User: The target is an anti-sigma factor antagonist from Alphaproteobacteria: MMESQTIGEMRVLSLTGRLDSINAAEMEAAIVAEIREGAVRLVLDCSGLTYVSSAGLRVFLVVAKRMREIGGRVILAGLAPSVKEVFAISGFLQILTVCETRDDAIAMYEQEAAR

The starting antibody Fv, numbered sequentially along each chain, is: VH: EVQLVESGGGLVQPGGSLKLSCAASGFTFSSYFMNWVRQAPGKGLEWVARILGKLLDYDTYYADSVKDRFTISRDDSKNTAYLQMNNLKTEDTAVYYCARLPYGNPNVNAYWGQGTLVTVSS VL: QTVVTQEPSLTVSPGGTVTLTCGSSTGDVDEFNSANWVQQKPGQAPRGLIGSISKRNSGTPARFSGSLLGGKAALTLSGVQPEDEAEYYCLLVGFDDYVFGGGTKLTVL

Predicted structure:
């Protein structure tokens, strides 16, 4: 469901499978735990997500708001077209930073650090 | 050019049932969430229910005051939303509006119908 | 449980400037519980004015502007006209809850 990896100053969380009402709370808690451990530059690699329900969408809203509260940032990467359409109709693409790949998200953080 | 037209309001006794309809035109109905909002006489607006689109499995949300008594539904082939109201109470007396309300939607325009009056009185 | 709070009434002279505010009991108003403004004149259906905090609906006059101010949403009317006398509702739109404020009755005199 979720795997964690540290790359430099970034925390990369790889999400796989379905994110629905059955597992949304567990996923939220796992991501929030990473944030509490000091992940201020967060990447959510969503390339393994096949489906997101309305309950699953709420997880991303919670994570984005918590990251902003601690002065950090979250970038999403790799949304499959069907999942990206769900984000679009829910308005998330206007709120969240989304990249095509996890490498793009990492590069964005590296460019910001070089400033 | 966007139109929302409510119908089905009327006088009903407490404990009764009524079904409201909202006929939509002028936009791609299946792409939008639909809402019911009510306004009791002399009071403010109160959100009642929301139904999502096909891509979100038509999930529904309700205000606590109507939960388990009201059911929102839609028929995308008819461009119509519905509100089934059961076990009506006098405090349900209100003008009921059908509304297209945004959540982060890039199209920020909200649209409202003219409303249909529901009176619950013995 | 979210309570959205608006001033019950405000008065402004024609041509004046007035700011209506909208606060949430759960914290600051921001893009995650996005503010929308709705106008309602007596005997009429509501009309959307502002969505996504600051974006005017089609047909909303330029004298209406939306912003965030001190953790609250704000609707500012500059150059108020007599026809702006109405009730103004704030709608906070989160993902899973839509909450109206109690409305502000704006009197223009």
């Amino acid at each position: 469901m979720m795997e964690s990896q540290t790359i430099g100053e970034m925390r990369v969380l790889s999400l796989t499978g379905r994110l629905d009402s059955i597992n949304a709370a567990e996923m939220e808690a796992a991501i929030v735990a990473e944030i509490r451990e000091g992940a201020v530059r967060l990447v959510l690699d969503c390339s393994g997500l096949t489906y997101v329900s309305s309950a699953g969408l709420r997880v991303f809203l919670v994570v984005a708001k918590r990251m902003r509260e601690i002065g950090g940032r979250v970038i999403l990467a790799g949304l499959a077209p069907s999942v990206k359409e769900v984000f679009a109709i829910s308005g998330f693409l206007q709120i969240l930073t989304v990249c095509e790949t996890r490498d793009d998200a990492i590069a964005m953080y590296e460019q910001e650090a070089a400033r | 050019e966007v139109q929302l037209v409510e119908s089905g309001g009327g006088l009903v006794q407490p404990g009764g049932s009524l079904k409201l309809s909202c006929a939509a035109s002028g936009f791609t109905f299946s792409s939008y969430f639909m809402n019911w909002v009510r306004q009791a006489p002399g009071k403010g607006l109160e959100w009642v229910a929301r139904i999502l689109g096909k891509l979100l499995d038509y999930d529904t949300y309700y205000a606590d005051s109507v939960k388990d008594r009201f059911t929102i539904s839609r028929d995308d082939s008819k461009n119509t939303a519905y509100l089934q109201m059961n076990n009506l109470k006098t405090e349900d007396t209100a003008v009921y509006y059908c509304a297209r309300l945004p959540y982060g939607n890039p199209n920020v325009n909200a649209y409202w119908g003219q409303g249909t009056l529901v009176t619950v009185s013995s | 449980q979210t309570v959205v709070t608006q001033e019950p009434s405000l008065t402004v002279s024609p041509g004046g400037t007035v700011t209506l505010t909208c606060g949430s009991s759960t914290g600051d108003v921001d893009e995650f519980n996005s503010a929308n403004w709705v106008q309602q004149k007596p005997g009429q259906a509501p009309r959307g004015l502002i969505g996504s905090i600051s974006k005017r609906n089609s047909g909303t006059p330029a004298r209406f502007s939306g912003s965030l101010l001190g953790g609250k949403a704000a609707l500012t009317l500059s150059g108020v006209q007599p026809e702006d006398e109405a009730e103004y509702y704030c709608l906070l739109v989160g993902f899973d809850d839509y909450v109206f404020g109690g409305g502000t009755k704006l009197t223009v005199l």

Advisor: All structures and binding changes discussed here are computed by a model, not measured.

User: The first round changes heavy-chain Tyr103 to Val and light-chain Phe32 to Leu. Tyr103 rests on target Phe92, and Phe32 on target Leu61, Ala64, Lys65, Arg68 and Ile95. Is this a downgrade from the start?

Advisor: Yes, a large predicted downgrade, with no reliable bound structure. Smaller side chains may cover these target helices poorly. The start remains the template, the best design so far.

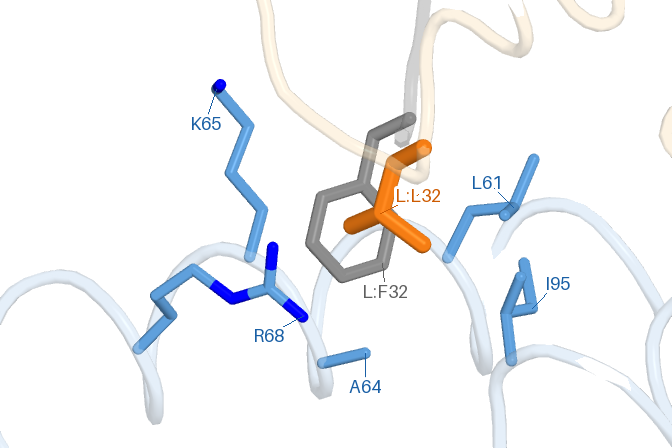
Light-chain Phe32 to Leu, with the old side chain gray, the new one orange, and target residues including Leu61 and Lys65 blue. Only one of the repeated predictions is pictured each time, with dashes for its possible hydrogen bonds; only those that persist from model to model count as bonds in the text.

User: Next come heavy-chain Asn105 to Asp and light-chain Asp30 to Lys, Glu31 to Leu and Phe95 to Tyr. Asn105 grazes target Gly91, both acids pair with target Arg68, and Phe95 covers target Ser54, Leu57, Arg58, Leu61 and Phe92. Does predicted binding improve?

Advisor: No, it is predicted to be far worse, and the placement is uncertain. Removing both salt bridges and putting lysine near target Arg68 plausibly contributes.

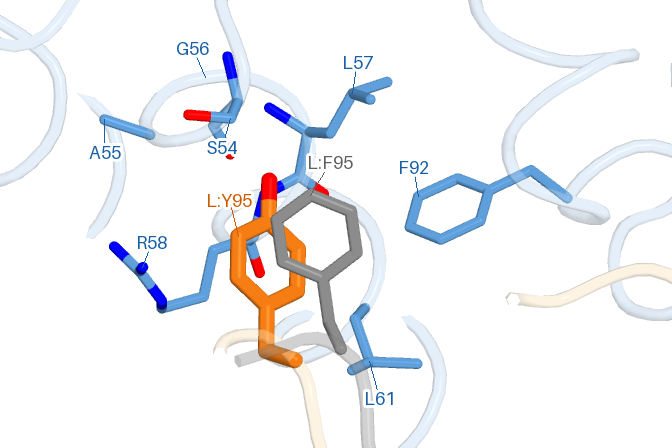
Light-chain Phe95 to Tyr, overlaid on the template pose near target Leu57 and Phe92.

User: Heavy-chain Asp57 hydrogen-bonds to target Tyr51. Does Asp57 to Trp, with light-chain Phe95 to Gln beside target Leu57, weaken or strengthen modelled binding?

Advisor: It sharply weakens modelled binding, leaving no trustworthy contacts. Polar glutamine probably suits that largely hydrophobic patch poorly, though tryptophan may also hurt.

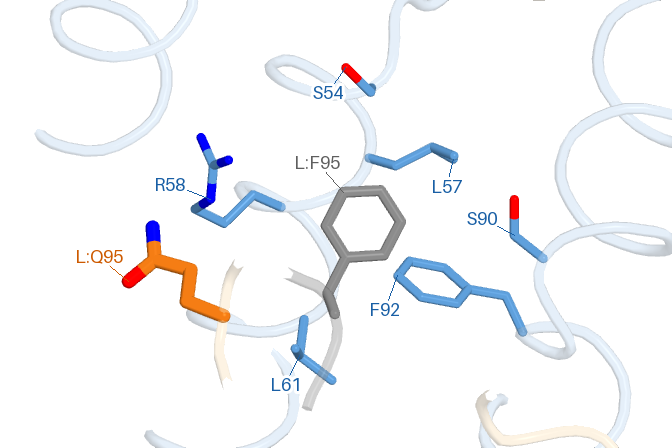
Light-chain Phe95 to Gln, overlaid on the template pose near target Leu57 and Leu61.

User: Take heavy-chain Tyr103 to His and Gly104 to Glu, with light-chain Phe32 to Gly and Phe95 to Trp. Gly104 brushes target Ser90, Gly91 and Gln94, while the old rings touch target Leu61 or Phe92. Should this count as a downgrade?

Advisor: Yes, a severe one in the prediction, without a dependable complex. Glycine removes an entire packing side chain, and glutamate may bring charge against nonpolar surface.

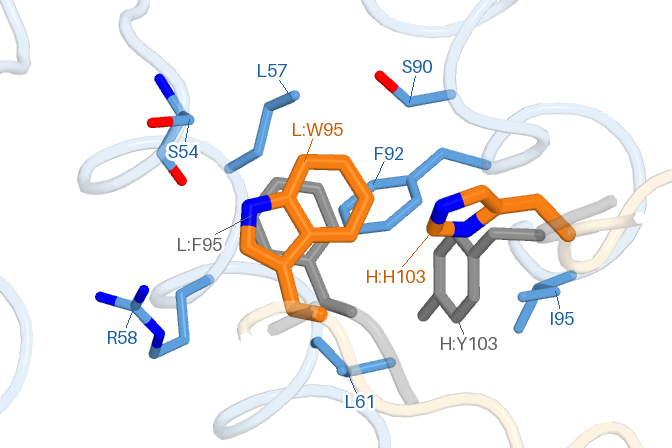
Light-chain Phe95 to Trp and heavy-chain Tyr103 to His, overlaid on the template pose near target Phe92.

User: At those same contacts, do heavy-chain Tyr103 to Phe and Gly104 to Glu, with light-chain Phe32 to Tyr and Phe95 to His, help?

Advisor: No, computed binding is much worse, and no clear pose emerges. The ring swaps are fairly conservative, but together with glutamate they may leave the interface too polar.

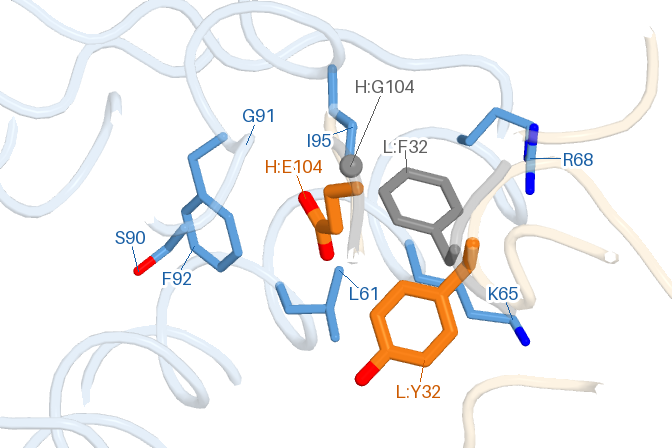
Light-chain Phe32 to Tyr and heavy-chain Gly104 to Glu, overlaid on the template pose near target Leu61 and Ile95.

User: Heavy-chain Leu55 lies against target Glu85 and Ile89. Does Leu55 to Ile, with light-chain Phe95 to His by target Leu57, weaken or strengthen the interaction?

Advisor: It is predicted to weaken it greatly, with the docking unresolved. Histidine is smaller and more polar than phenylalanine, so a ring alone may not suffice, although isoleucine's branching could also matter.

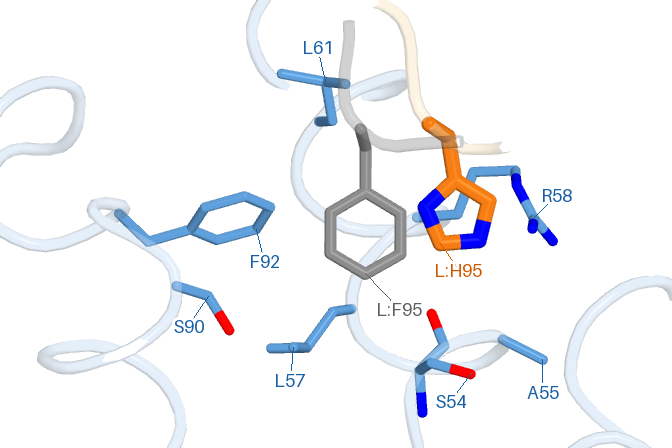
Light-chain Phe95 to His, overlaid on the template pose near target Leu57 and Arg58.

User: Now consider heavy-chain Asp59 to Ser and Gly104 to Thr, with light-chain Glu31 to Tyr and Phe32 to Val. Asp59 hydrogen-bonds to target Ser54, and both light-chain residues meet target Arg68. Is that a step down?

Advisor: Yes, a steep predicted drop, with no credible arrangement. Losing a salt bridge and a broad ring together is a likely cost.

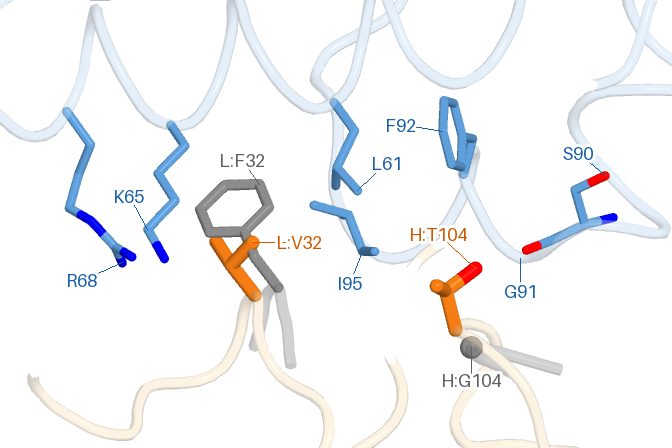
Light-chain Phe32 to Val and heavy-chain Gly104 to Thr, overlaid on the template pose near target Leu61 and Phe92.

User: Heavy-chain Leu56 nestles against target Leu57 and Val86. Does Leu56 to Glu, with heavy-chain Gly104 to Gln beside target Gly91, do better?

Advisor: No, expected binding falls heavily, and the geometry is uncertain. Burying a carboxylate between hydrophobic side chains is probably costly.

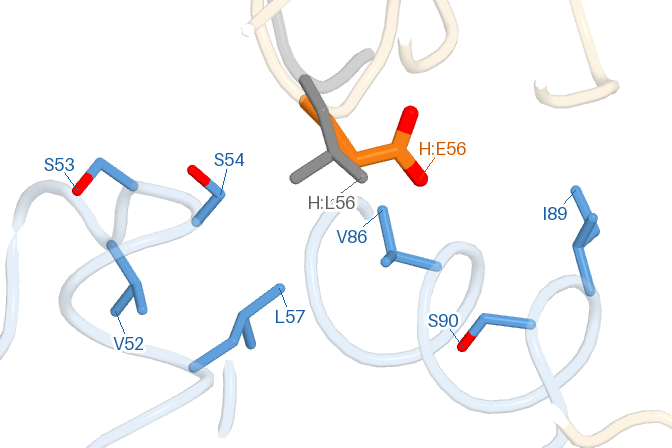
Heavy-chain Leu56 to Glu near target Leu57 and Val86.

User: What about heavy-chain Leu55 to Tyr and Gly104 to Ser, with light-chain Phe32 to Lys and Phe95 to Tyr? Leu55 touches target Ile89, and both phenylalanines touch target Leu61. Weaker or stronger?

Advisor: Much weaker by prediction, with no settled pose. The new lysine may be repelled by target Lys65 and Arg68, but its effect is not isolated.

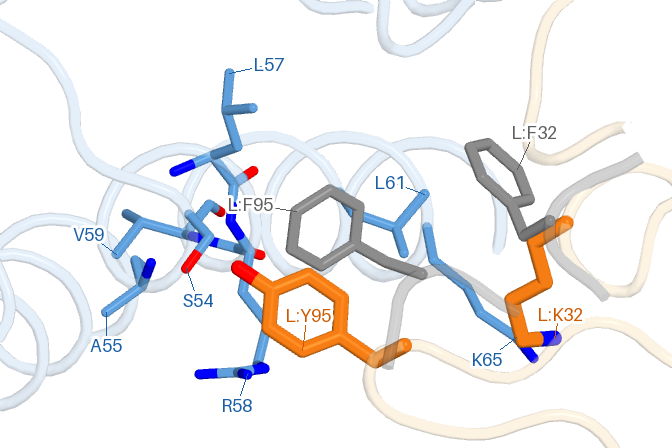
Light-chain Phe95 to Tyr and Phe32 to Lys, overlaid on the template pose near target Leu61 and Lys65.

User: Heavy-chain Gly53 has no consistent target contact, while light-chain Asp96 forms a salt bridge with target Arg58. Is Gly53 to Ala plus Asp96 to Glu a downgrade?

Advisor: No, a predicted upgrade, and both mutations enter the template. Ala53 just reaches target Ile89, and Glu96 keeps the salt bridge. Alanine may steady its loop, or the longer acid may pair more comfortably; the contacts change too little to tell.

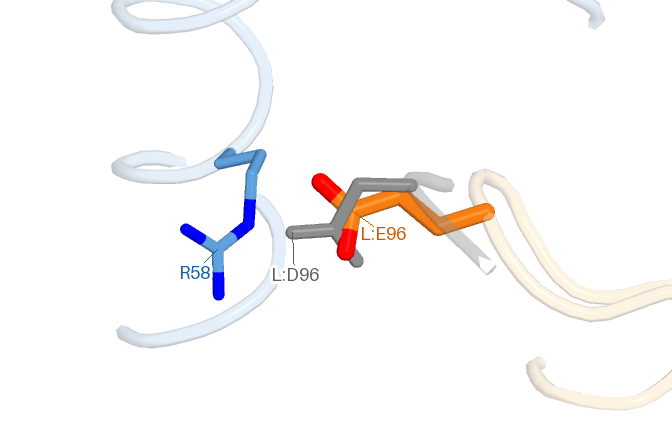
Light-chain Asp96 to Glu beside target Arg58.

User: Do heavy-chain Leu56 to Phe, Asn105 to His and Pro106 to Gln, with light-chain Phe32 to Trp, improve on that? Leu56 contacts target Ser53, Ser54, Leu57 and Val86. Asn105 skims target Gln94, Pro106 leans on it, and Phe32 lies along the target's Leu61 helix.

Advisor: No, predicted binding is far poorer, with no convincing complex. All the replacements are larger, so crowding is a possible cause.

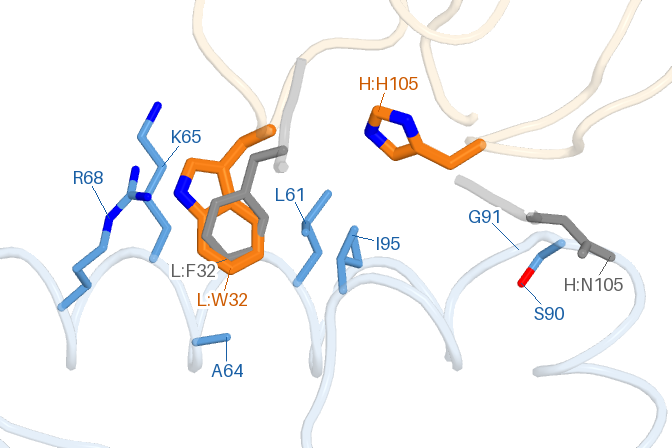
Light-chain Phe32 to Trp and heavy-chain Asn105 to His near target Lys65 and Gly91.

User: Suppose light-chain Phe32 to Trp, on that same helix, comes with light-chain Glu96 to Tyr, replacing the partner of target Arg58. Does that weaken or strengthen things?

Advisor: It weakens computed binding, so the template stays. Trp32 adds target Ile95 and Leu96 to its contacts, and Tyr96 hydrogen-bonds to the backbone of target Ser54 and Arg58. However, the salt bridge disappears, heavy-chain Phe33 leaves target Ile89, and heavy-chain Leu56 leaves target Leu57. These losses may outweigh the gains.

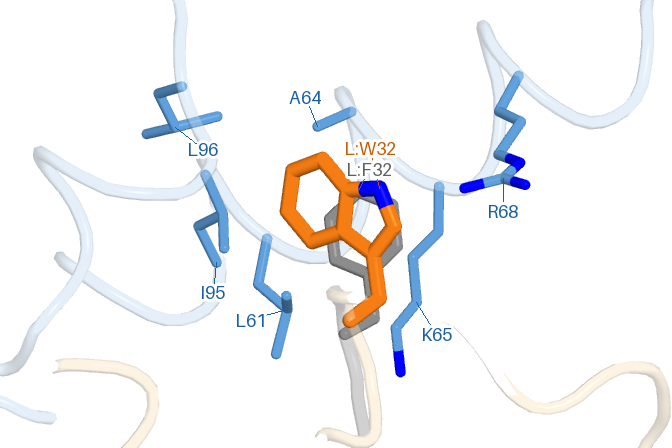
Light-chain Phe32 to Trp near target Leu61, Ile95 and Leu96.

User: Heavy-chain Phe33 sits on target Ile89 and Ser90, and heavy-chain Gly104 grazes target Gly91 and Gln94. Should Phe33 to Leu with Gly104 to Ile be considered a downgrade?

Advisor: Yes, a predicted downgrade, and neither is kept. Ile104 reaches target Leu61, Gly91, Phe92 and Ile95, but Leu33 makes no lasting contact, and heavy-chain Leu56 loses target Leu57. The missing ring may cost more than isoleucine supplies.

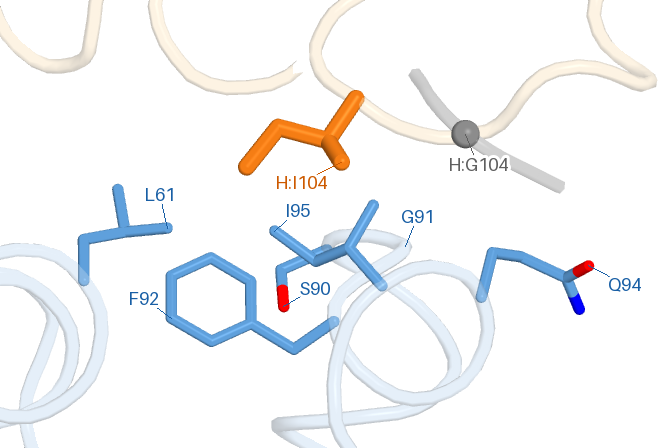
Heavy-chain Gly104 to Ile near target Leu61, Phe92 and Ile95.

User: Does heavy-chain Gly104 to Phe, beside target Gly91, help when paired with heavy-chain Asp57 to Ser, at the hydrogen bond to target Tyr51?

Advisor: Yes, predicted binding goes up, and both join the template. Phe104 settles against target Leu61, Gly91, Phe92 and Ile95, and its backbone hydrogen-bonds to that of target Ser90. Ser57 only brushes target Tyr51, and packing shifts elsewhere, with heavy-chain Tyr103 leaving target Phe92. Filling the hydrophobic patch plausibly outweighs the losses, though neither mutation is tested alone.

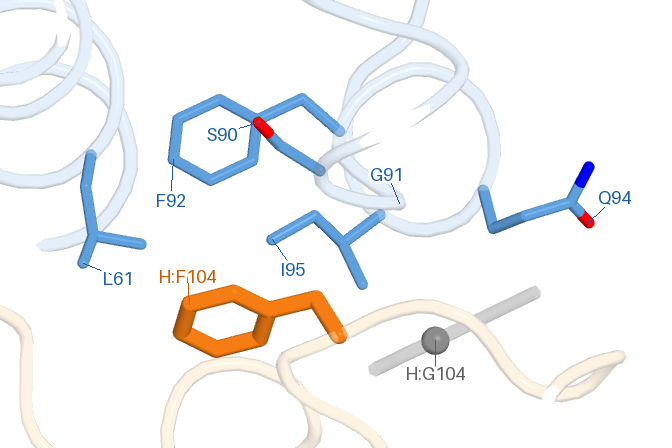
Heavy-chain Gly104 to Phe near target Leu61, Ser90 and Phe92.

User: Next are heavy-chain Tyr103 to Leu and Phe104 to Tyr, with light-chain Glu31 to Thr and Asn33 to Asp. Both heavy-chain residues contact target Ser90, Glu31 pairs with target Arg68, and Asn33 skims target Lys65. Weaker or stronger?

Advisor: Stronger in the model, and all are carried forward. Leu103 and Tyr104 preserve their predecessors' contacts, Thr31 hydrogen-bonds to target Arg68, and Asp33 has no stable target partner. Heavy-chain Phe33 regains target Ile89, while light-chain Phe95 and Glu96 gain packing against target Phe92 and Arg58 respectively. Better overall seating may explain the improvement.

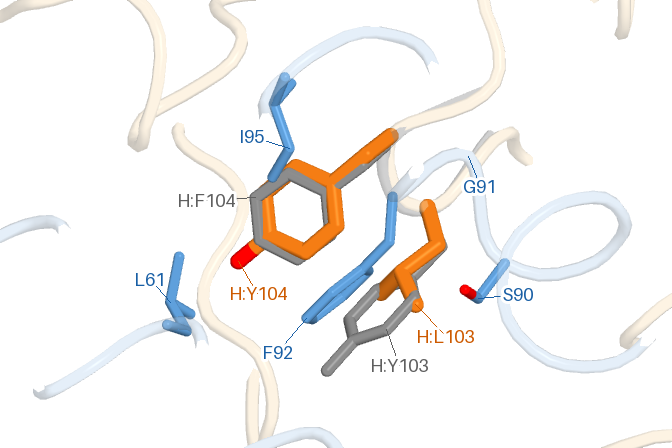
Heavy-chain Phe104 to Tyr and Tyr103 to Leu near target Ser90 and Phe92.

User: Consider heavy-chain Leu52 to Trp, Leu103 to Glu and Tyr104 to Asn, with light-chain Asp30 to Tyr. Leu52 grazes target Ser54, Leu103 meets target Ser90, Tyr104 fills the hydrophobic patch, and Asp30 pairs with target Arg68. Is this a downgrade?

Advisor: Yes, a large predicted one, without a reliable pose. Making the CDR-H3 contacts polar while removing a salt bridge probably undermines both chains' grip.

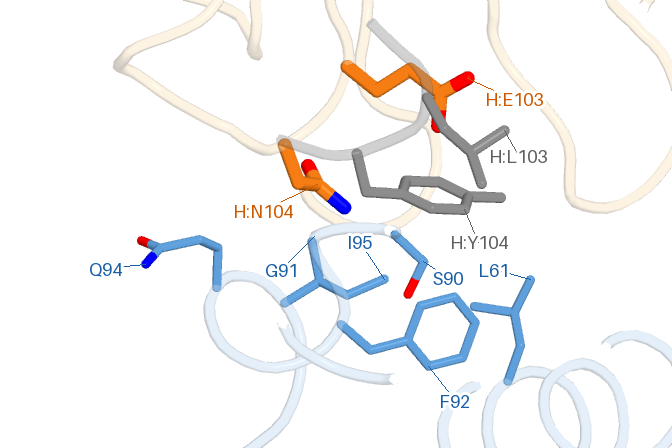
Heavy-chain Tyr104 to Asn and Leu103 to Glu, overlaid on the template pose near target Ser90 and Phe92.

User: Which design is best overall?

Advisor: The template from round fifteen, predicted to bind far better than the start. It carries heavy-chain Ala53, Ser57, Leu103 and Tyr104, and light-chain Thr31, Asp33 and Glu96: VH: EVQLVESGGGLVQPGGSLKLSCAASGFTFSSYFMNWVRQAPGKGLEWVARILAKLLSYDTYYADSVKDRFTISRDDSKNTAYLQMNNLKTEDTAVYYCARLPLYNPNVNAYWGQGTLVTVSS VL: QTVVTQEPSLTVSPGGTVTLTCGSSTGDVDTFDSANWVQQKPGQAPRGLIGSISKRNSGTPARFSGSLLGGKAALTLSGVQPEDEAEYYCLLVGFEDYVFGGGTKLTVL

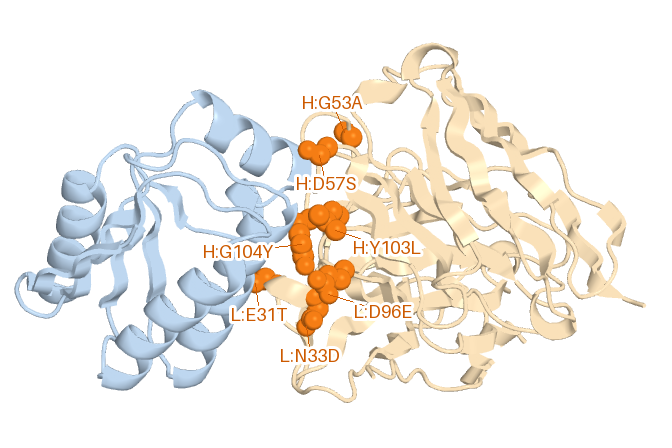
The final complex, with the target pale blue, the binder pale orange and side chains differing from the start as orange spheres.

User: What does this target want from a binder?

Advisor: The predictions favor aromatic cover around target Leu61, Phe92 and Ile95: tyrosine or phenylalanine at heavy-chain 104, and phenylalanine at light-chain 32 and 95. Hydrophobic heavy-chain Phe33, Leu55, Leu56 and Leu103 cover target Val86, Ile89 and Ser90.

Around that core, they favor acids at light-chain 30 and 96 for target Arg68 and Arg58, and hydrogen bonds from heavy-chain Asp59 and Tyr61 to target Ser54.

They disfavor variants that replace the contacting light-chain phenylalanines, put charge into the hydrophobic contacts or remove those acids. Because every round combines mutations, each single-position preference remains an inference.